Student: A serine closes the target chain shown here, a bacterial (S)-ureidoglycine aminohydrolase cupin domain-containing protein. How does the nanobody meet it?

Target: MIRSFDAWEPVLRHTLASPDKNRSGEVTTAVEALATEGDMEVGVWEHSVGVSTEVEVEEVFFVLSGRGTVTCDSGGRIDLAPGVVGLLPMGAQTTWTVTEPLRKVWITLS

Starting nanobody: QVQLVESGGGLVRTGGSLRLSCAASGSTSRLGAMKWYRQAPGLQREWIATIATDGEPSYASSVEGRFTGSRENEETVYLYLNNLEPEDTAVYYCEVLNLDERRRYWGQGTQVTVSS

Predicted complex (target, then binder):
């Protein structure tokens, strides 16, 4: 059965990013899982203005709104803007530098 | 951090039933779907069921109609294994993504053995 959801509709509840990830100290993030299909999980994520770090899972994302960059310790840079599709490999150590509040759709497989 | 513990495995005859459970503990505030996999010796791990955050289950075709998943709460899911066959013999694992940490956690697994 085919299904859809509106990636803009959820109003996400932000929490302060943990101290070990929160480079600029004021970053808040929010996340919600919206759908599953088999071992695929789909959701939305938001990141306030500021700098954070992550250790990633395997992911494809699509930026809905916001601006910034994400860089990886092993190399590479994605300039974030609406319409950008990004690919994150498992274990990537990333730094997210967000200059306009970011919202993305994410898709991950186990 | 999250810890997952599966339980409920055992030895059962063909046609028998078992109930598996998976319990999460630790930093469990933002867990995604809880998923069941199994792995027989020498084979790749096989996805068999997903229990979404709202409790809606879905199944691989290999087990649909025989296995039933349910979610008691954000931290606990069950998998009811019915009409078991020797081909269902495997270690059964649960897995969850911690959405805040961006990290997958796996349990140690529970052995299911189906004898003819």
């Amino acid at each position: 059965m085919i299904r859809s959801f509106d990636a803009w509709e959820p109003v996400l509840r932000h929490t302060l990013a943990s101290p070990d990830k929160n480079r600029s100290g004021e970053v808040t993030t929010a996340v919600e899982a919206l759908a599953t299909e088999g071992d695929m999980e789909v959701g939305v994520w938001e990141h306030s203005v500021g700098v954070s770090t992550e250790v990633e899972v395997e992911e494809v994302f699509f930026v809905l709104s916001g601006r910034g960059t994400v860089t990886c310790d092993s190399g590479g840079r994605i300039d974030l803007a609406p319409g950008v599709v990004g690919l994150l490999p498992m274990g990537a150590q990333t730094t997210w530098t967000v200059t306009e509040p970011l919202r993305k759709v994410w898709i991950t497989l186990s | 951090q999250v810890q997952l513990v599966e339980s409920g495995g055992g030895l059962v005859r063909t046609g028998g039933s078992l109930r598996l459970s998976c319990a999460a503990s630790g930093s469990t505030s933002r867990l995604g779907a809880m998923k069941w996999y199994r792995q027989a010796p020498g084979l790749q791990r096989e996805w068999i069921a997903t229990i979404a955050t709202d409790g809606e289950p879905s199944y691989a075709s290999s087990v649909e109609g025989r296995f039933t998943g349910s979610r008691e709460n954000e931290e606990t899911v069950y998998l009811y294994l019915n009409n078991l066959e020797p081909e269902d013999t495997a270690v059964y694992y649960c897995e969850v993504l911690n959405l805040d940490e961006r990290r997958r956690y796996w349990g140690q697994g529970t052995q299911v053995t189906v004898s003819s």

Tutor: That is target Ser110, which hydrogen-bonds with binder Lys35, Tyr37, Glu95 and Arg104, numbered sequentially rather than by an antibody scheme. All structures and outcomes here are computed, so experiments might disagree.

Student: Is changing the binder with Ala33Gly and Arg102Leu likely to harm binding?

Tutor: Yes, it is predicted to. Binder Arg102 trades salt bridges with target Glu56 and Glu59 for leucine packing against target Trp106, while Gly33 keeps the backbone hydrogen bond to target Glu41. The lost charge pairs may outweigh new ones elsewhere, though glycine's flexibility could also cost.

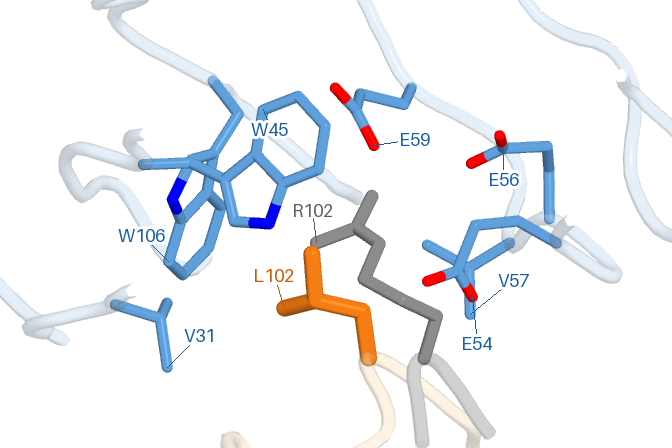
Arg102Leu, old side chain gray and new orange, near target Glu56, Glu59 and Trp106 in blue. Only one of the repeated predictions is pictured each time, with dashes for its possible hydrogen bonds; only those that persist from model to model count as bonds in the text.

Student: Is the Thr53Ser and Arg103Leu variant an improvement over the incumbent, our starting design?

Tutor: No, it's a large predicted step backward. Binder Thr53 and Arg103 only graze target Ala33 and Val57, respectively, and their replacements make no lasting contact. Such small losses don't explain the drop.

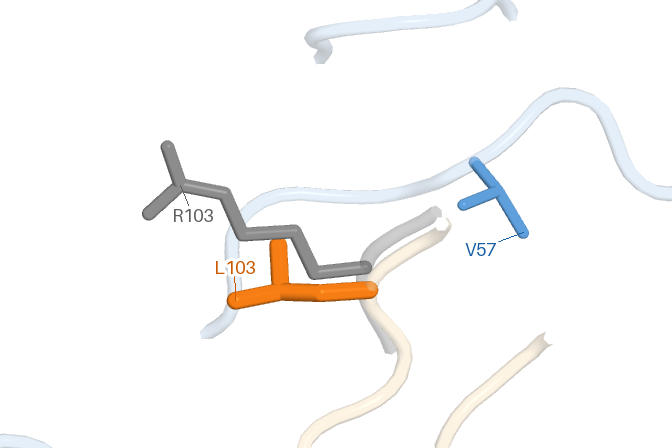
Arg103Leu beside target Val57.

Student: What's your verdict on Arg104Ala: help, hindrance or neither?

Tutor: A major hindrance, as modelled. In CDR3, Arg104 hydrogen-bonds to target Thr108, Ser110 and the Leu109 backbone. Alanine's methyl group cannot do that, and the variant has no reliable placement, suggesting that this arginine is an anchor.

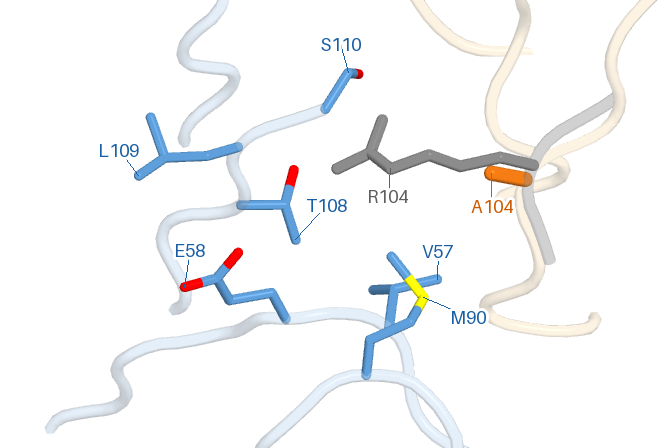
Arg104Ala near target Thr108, Leu109 and Ser110.

Student: Is Arg30Lys likely to be harmful?

Tutor: No, it is predicted to be beneficial, and becomes the incumbent. The CDR1 arginine merely brushes target Val31, whereas lysine forms a salt bridge with target Glu32. Both are positive, so the shorter side chain probably positions its charge better.

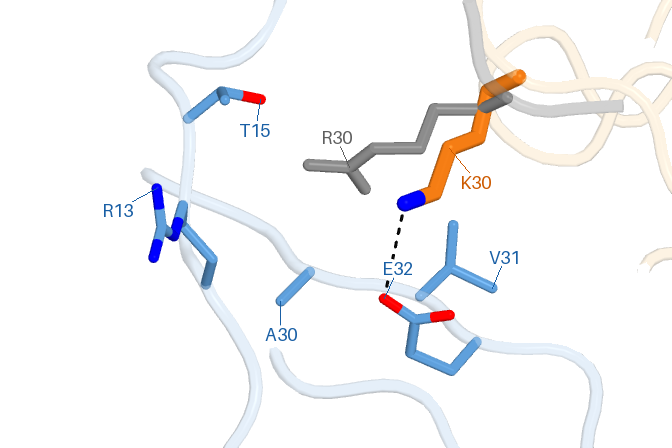
Arg30Lys near target Val31 and Glu32.

Student: Does Arg103Lys with Arg104Gln improve on that incumbent?

Tutor: No, it's a predicted step backward. Binder position 103 still grazes target Val57, but Gln104 loses arginine's hydrogen bonds to the target's tail, and binder Asp100 loses a backbone bond to target Lys21. Glutamine is polar, but may lack the necessary reach or charge.

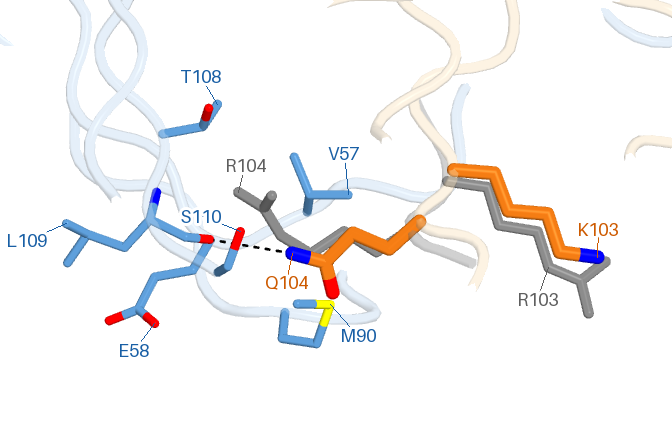
Arg104Gln and Arg103Lys near target Val57, Leu109 and Ser110.

Student: Are Glu56Trp and Ser58Asn a help, a hindrance or neither?

Tutor: A predicted help, and both carry forward. Neither original CDR2 residue holds a steady contact. Now Trp56 lies against target Arg3, while Asn58 hydrogen-bonds to target Thr36 and the Gly38 backbone. Aromatic rings suit arginine's flat cation, and amides suit exposed backbone, so either change could contribute.

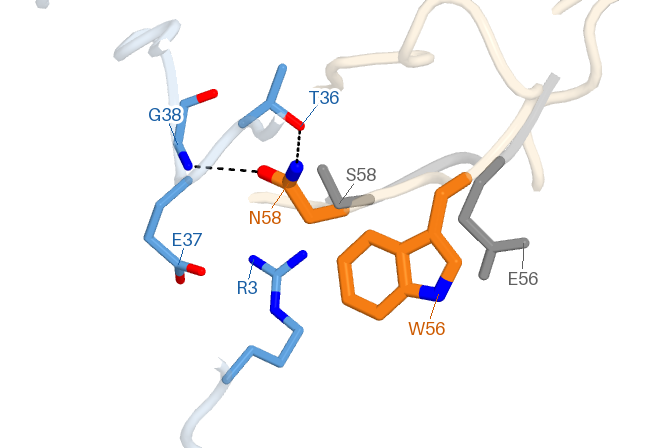
Ser58Asn and Glu56Trp near target Arg3, Thr36 and Gly38.

Student: Are Lys35Arg and Asp100Thr likely to hurt?

Tutor: Yes, the predicted harm is large. Binder Arg35 keeps lysine's bond to the target Asp39 backbone, but both it and binder Arg104 now lack a hydrogen bond to target Ser110. Binder Thr100 also loses the backbone bond to target Lys21. The bulkier arginine may disturb a closely fitted network.

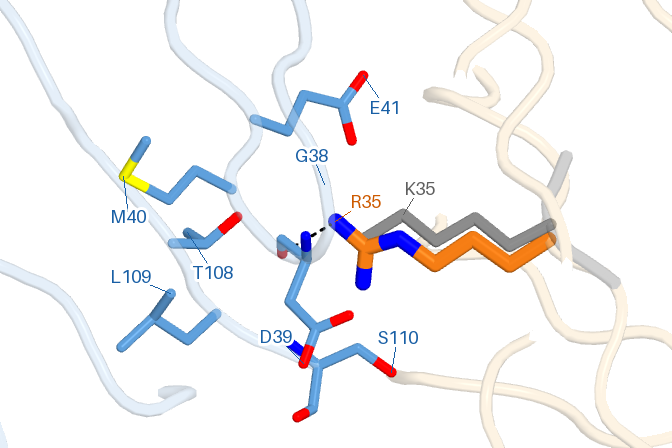
Lys35Arg near target Asp39 and Ser110.

Student: Is Ala33His with Arg104Glu an improvement?

Tutor: No, it's far behind in the predictions. No dependable pose emerges, so new contacts are unknown. Glutamate reverses the charge of the apparent anchor, and histidine might crowd the binder backbone's approach to target Glu41.

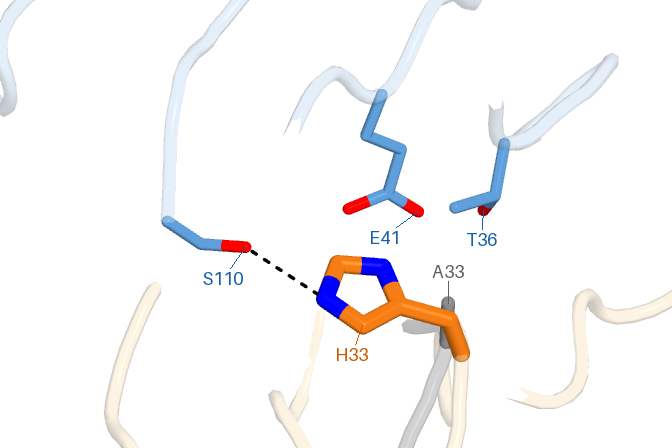
Ala33His near target Thr36, Glu41 and Ser110.

Student: Your verdict on Ser29Tyr with Ala52Gly?

Tutor: A computed help, giving a new incumbent. Binder Tyr29 grazes target Thr15, where serine has no steady partner, and Gly52, like alanine, skims target Thr36. Binder Asn58 and Leu97 gain packing against target Thr36 and Val57, but binder Glu95 and Arg104 each lose a hydrogen bond, and Lys35 some packing. The interface may resettle; the contacts give no clear explanation.

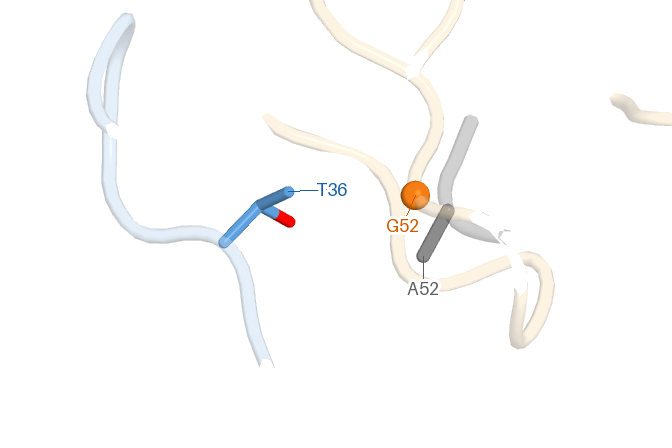
Ala52Gly beside target Thr36.

Student: Is Gly32Ser with Lys35Tyr likely to be harmful?

Tutor: Yes, severely, by prediction. Binder Ser32, like glycine, hardly meets target Glu41. Binder Tyr35 rests against target Asp39 and Ser110 without lysine's hydrogen bonds, suggesting that a ring is a poor substitute for an amine in this polar spot.

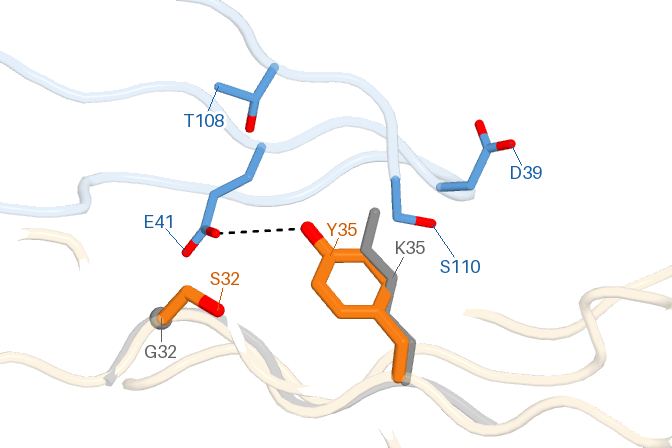
Lys35Tyr and Gly32Ser near target Asp39, Glu41 and Ser110.

Student: Does Gly32Asn with Arg104Ser beat the incumbent?

Tutor: No, it's a big modelled step backward, with no trustworthy pose. Serine is probably too short to keep arginine's bond to the target Leu109 backbone, and asparagine adds bulk near target Glu41. Their shares can't be separated.

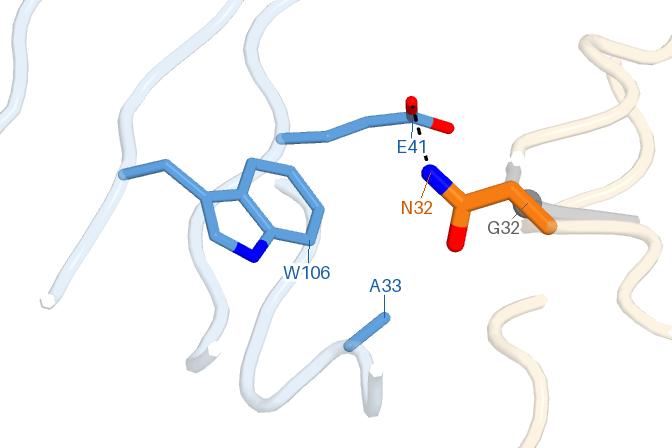
Gly32Asn near target Ala33, Glu41 and Trp106.

Student: Gly32Glu with Leu99Ile: help, hindrance or neither?

Tutor: A strong predicted hindrance, and the binder's placement becomes uncertain. The incumbent's Leu99 nestles against target Val31, Ala33 and Trp106. Isoleucine branches earlier and may fit that hydrophobic patch poorly, while the new glutamate may repel target Glu41.

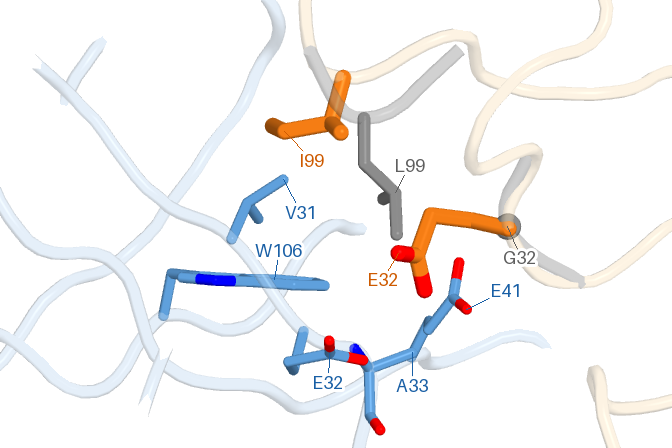
Leu99Ile and Gly32Glu, laid onto the earlier design's pose, near target Val31, Ala33, Glu41 and Trp106.

Student: Would Tyr29Ser with Ala33Asp harm binding?

Tutor: Yes, heavy harm is expected, and no convincing pose appears. Restoring serine removes a ring that only brushes target Thr15. Aspartate puts negative charge where the binder backbone bonds to target Glu41, a plausible but unisolated cause.

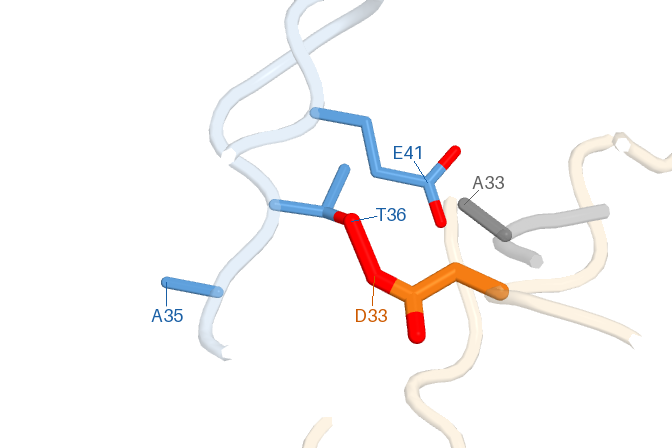
Ala33Asp near target Ala35, Thr36 and Glu41.

Student: Is the Gly52Asp and Glu101Ser variant an improvement?

Tutor: No, it's a computed step backward. Binder Asp52 sits more firmly against target Thr36, and Ser101 preserves the backbone bond to target Lys21. However, binder Asn58 loses its packing along target Thr36 to Gly38, which may outweigh the hydrogen bonds regained at the target's tail.

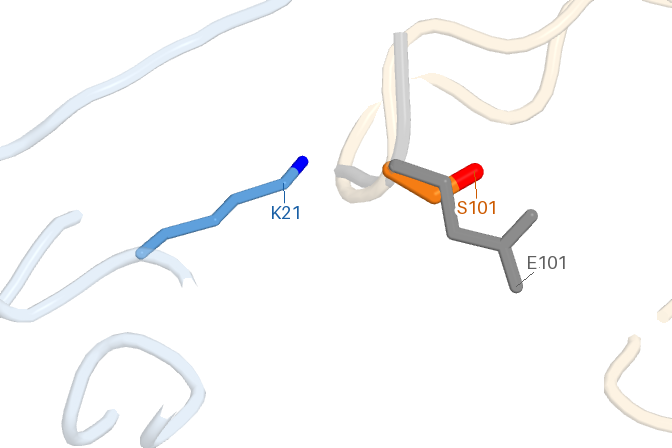
Glu101Ser beside target Lys21.

Student: How do you judge Trp56Arg with Asn58Glu?

Tutor: A predicted hindrance. Binder Trp56 covers target Met1 and Arg3; arginine keeps only the latter contact, pairing two positive charges. Binder Glu58 retains asparagine's hydrogen bonds but sits beside negative target Glu37. Repulsion at either site could explain the decline, despite bonds regained at the tail.

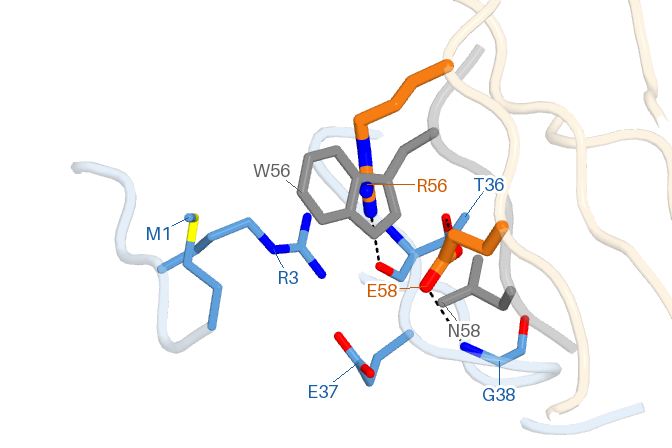
Asn58Glu and Trp56Arg near target Met1, Arg3, Thr36 and Glu37.

Student: Are Thr50Asn and Leu97Met likely to be harmful?

Tutor: Yes, greatly, according to the predictions. Binder position 50 still engages target Thr36 and Gly38, and position 97 still meets target Val57 and Thr108. Only binder Asn58's packing against target Thr36 disappears, which hardly accounts for so large a fall.

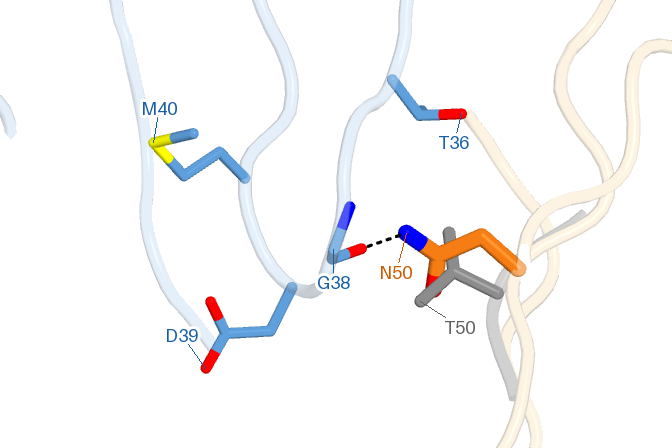
Thr50Asn near target Thr36 and Gly38.

Student: Does Ala33Val with Arg103Ser improve on the incumbent?

Tutor: No, it's predicted to be far worse, and can't be placed reliably. Branched valine may obstruct the backbone bond to target Glu41. Binder Arg103 has no steady target partner, though it might support its own loop.

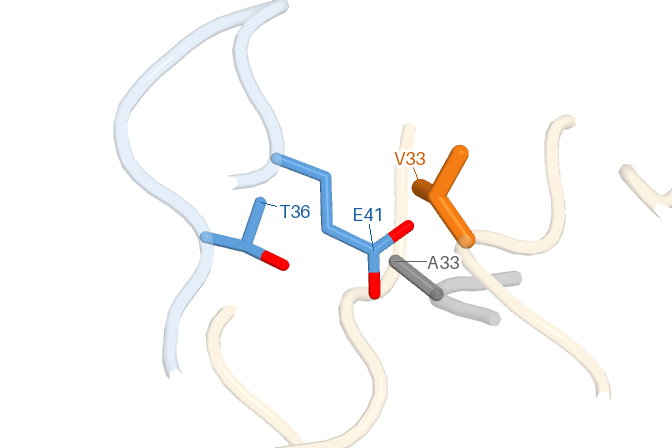
Ala33Val near target Thr36 and Glu41.

Student: Which design is best overall?

Tutor: The one carrying Ser29Tyr, Arg30Lys, Ala52Gly, Glu56Trp and Ser58Asn. It is predicted to bind far better than the start, with a confidently modelled interface.

Final nanobody: QVQLVESGGGLVRTGGSLRLSCAASGSTYKLGAMKWYRQAPGLQREWIATIGTDGWPNYASSVEGRFTGSRENEETVYLYLNNLEPEDTAVYYCEVLNLDERRRYWGQGTQVTVSS

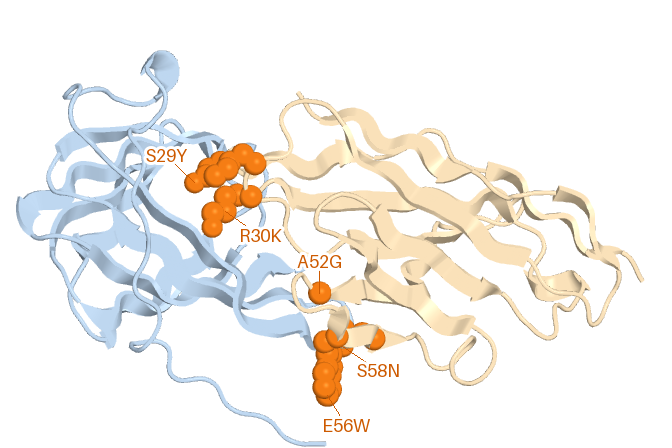
The final complex, target pale blue and binder pale orange, with side chains that differ from the start as orange spheres.

Student: So what does this target want from a binder?

Tutor: The predictions favor long, positive hydrogen-bond donors at its tail: binder Arg104 and, less directly shown, Lys35. They also favor binder Lys30 beside target Glu32, and Arg102 beside target Glu56 and Glu59. Binder Leu97 and Leu99 supply hydrophobic packing, and Trp56 offers an aromatic face to target Arg3. Binder Trp47 and the neutral, polar Thr50 and Asn58 hold the target stretch from Thr36 to Asp39.

They disfavor replacing binder Arg104, enlarging binder Gly32 or Ala33, and placing like charges near target Arg3, Glu37 or Glu41. Only Arg30Lys and Arg104Ala appear alone, so the other preferences are inferences from paired changes and modelled contacts.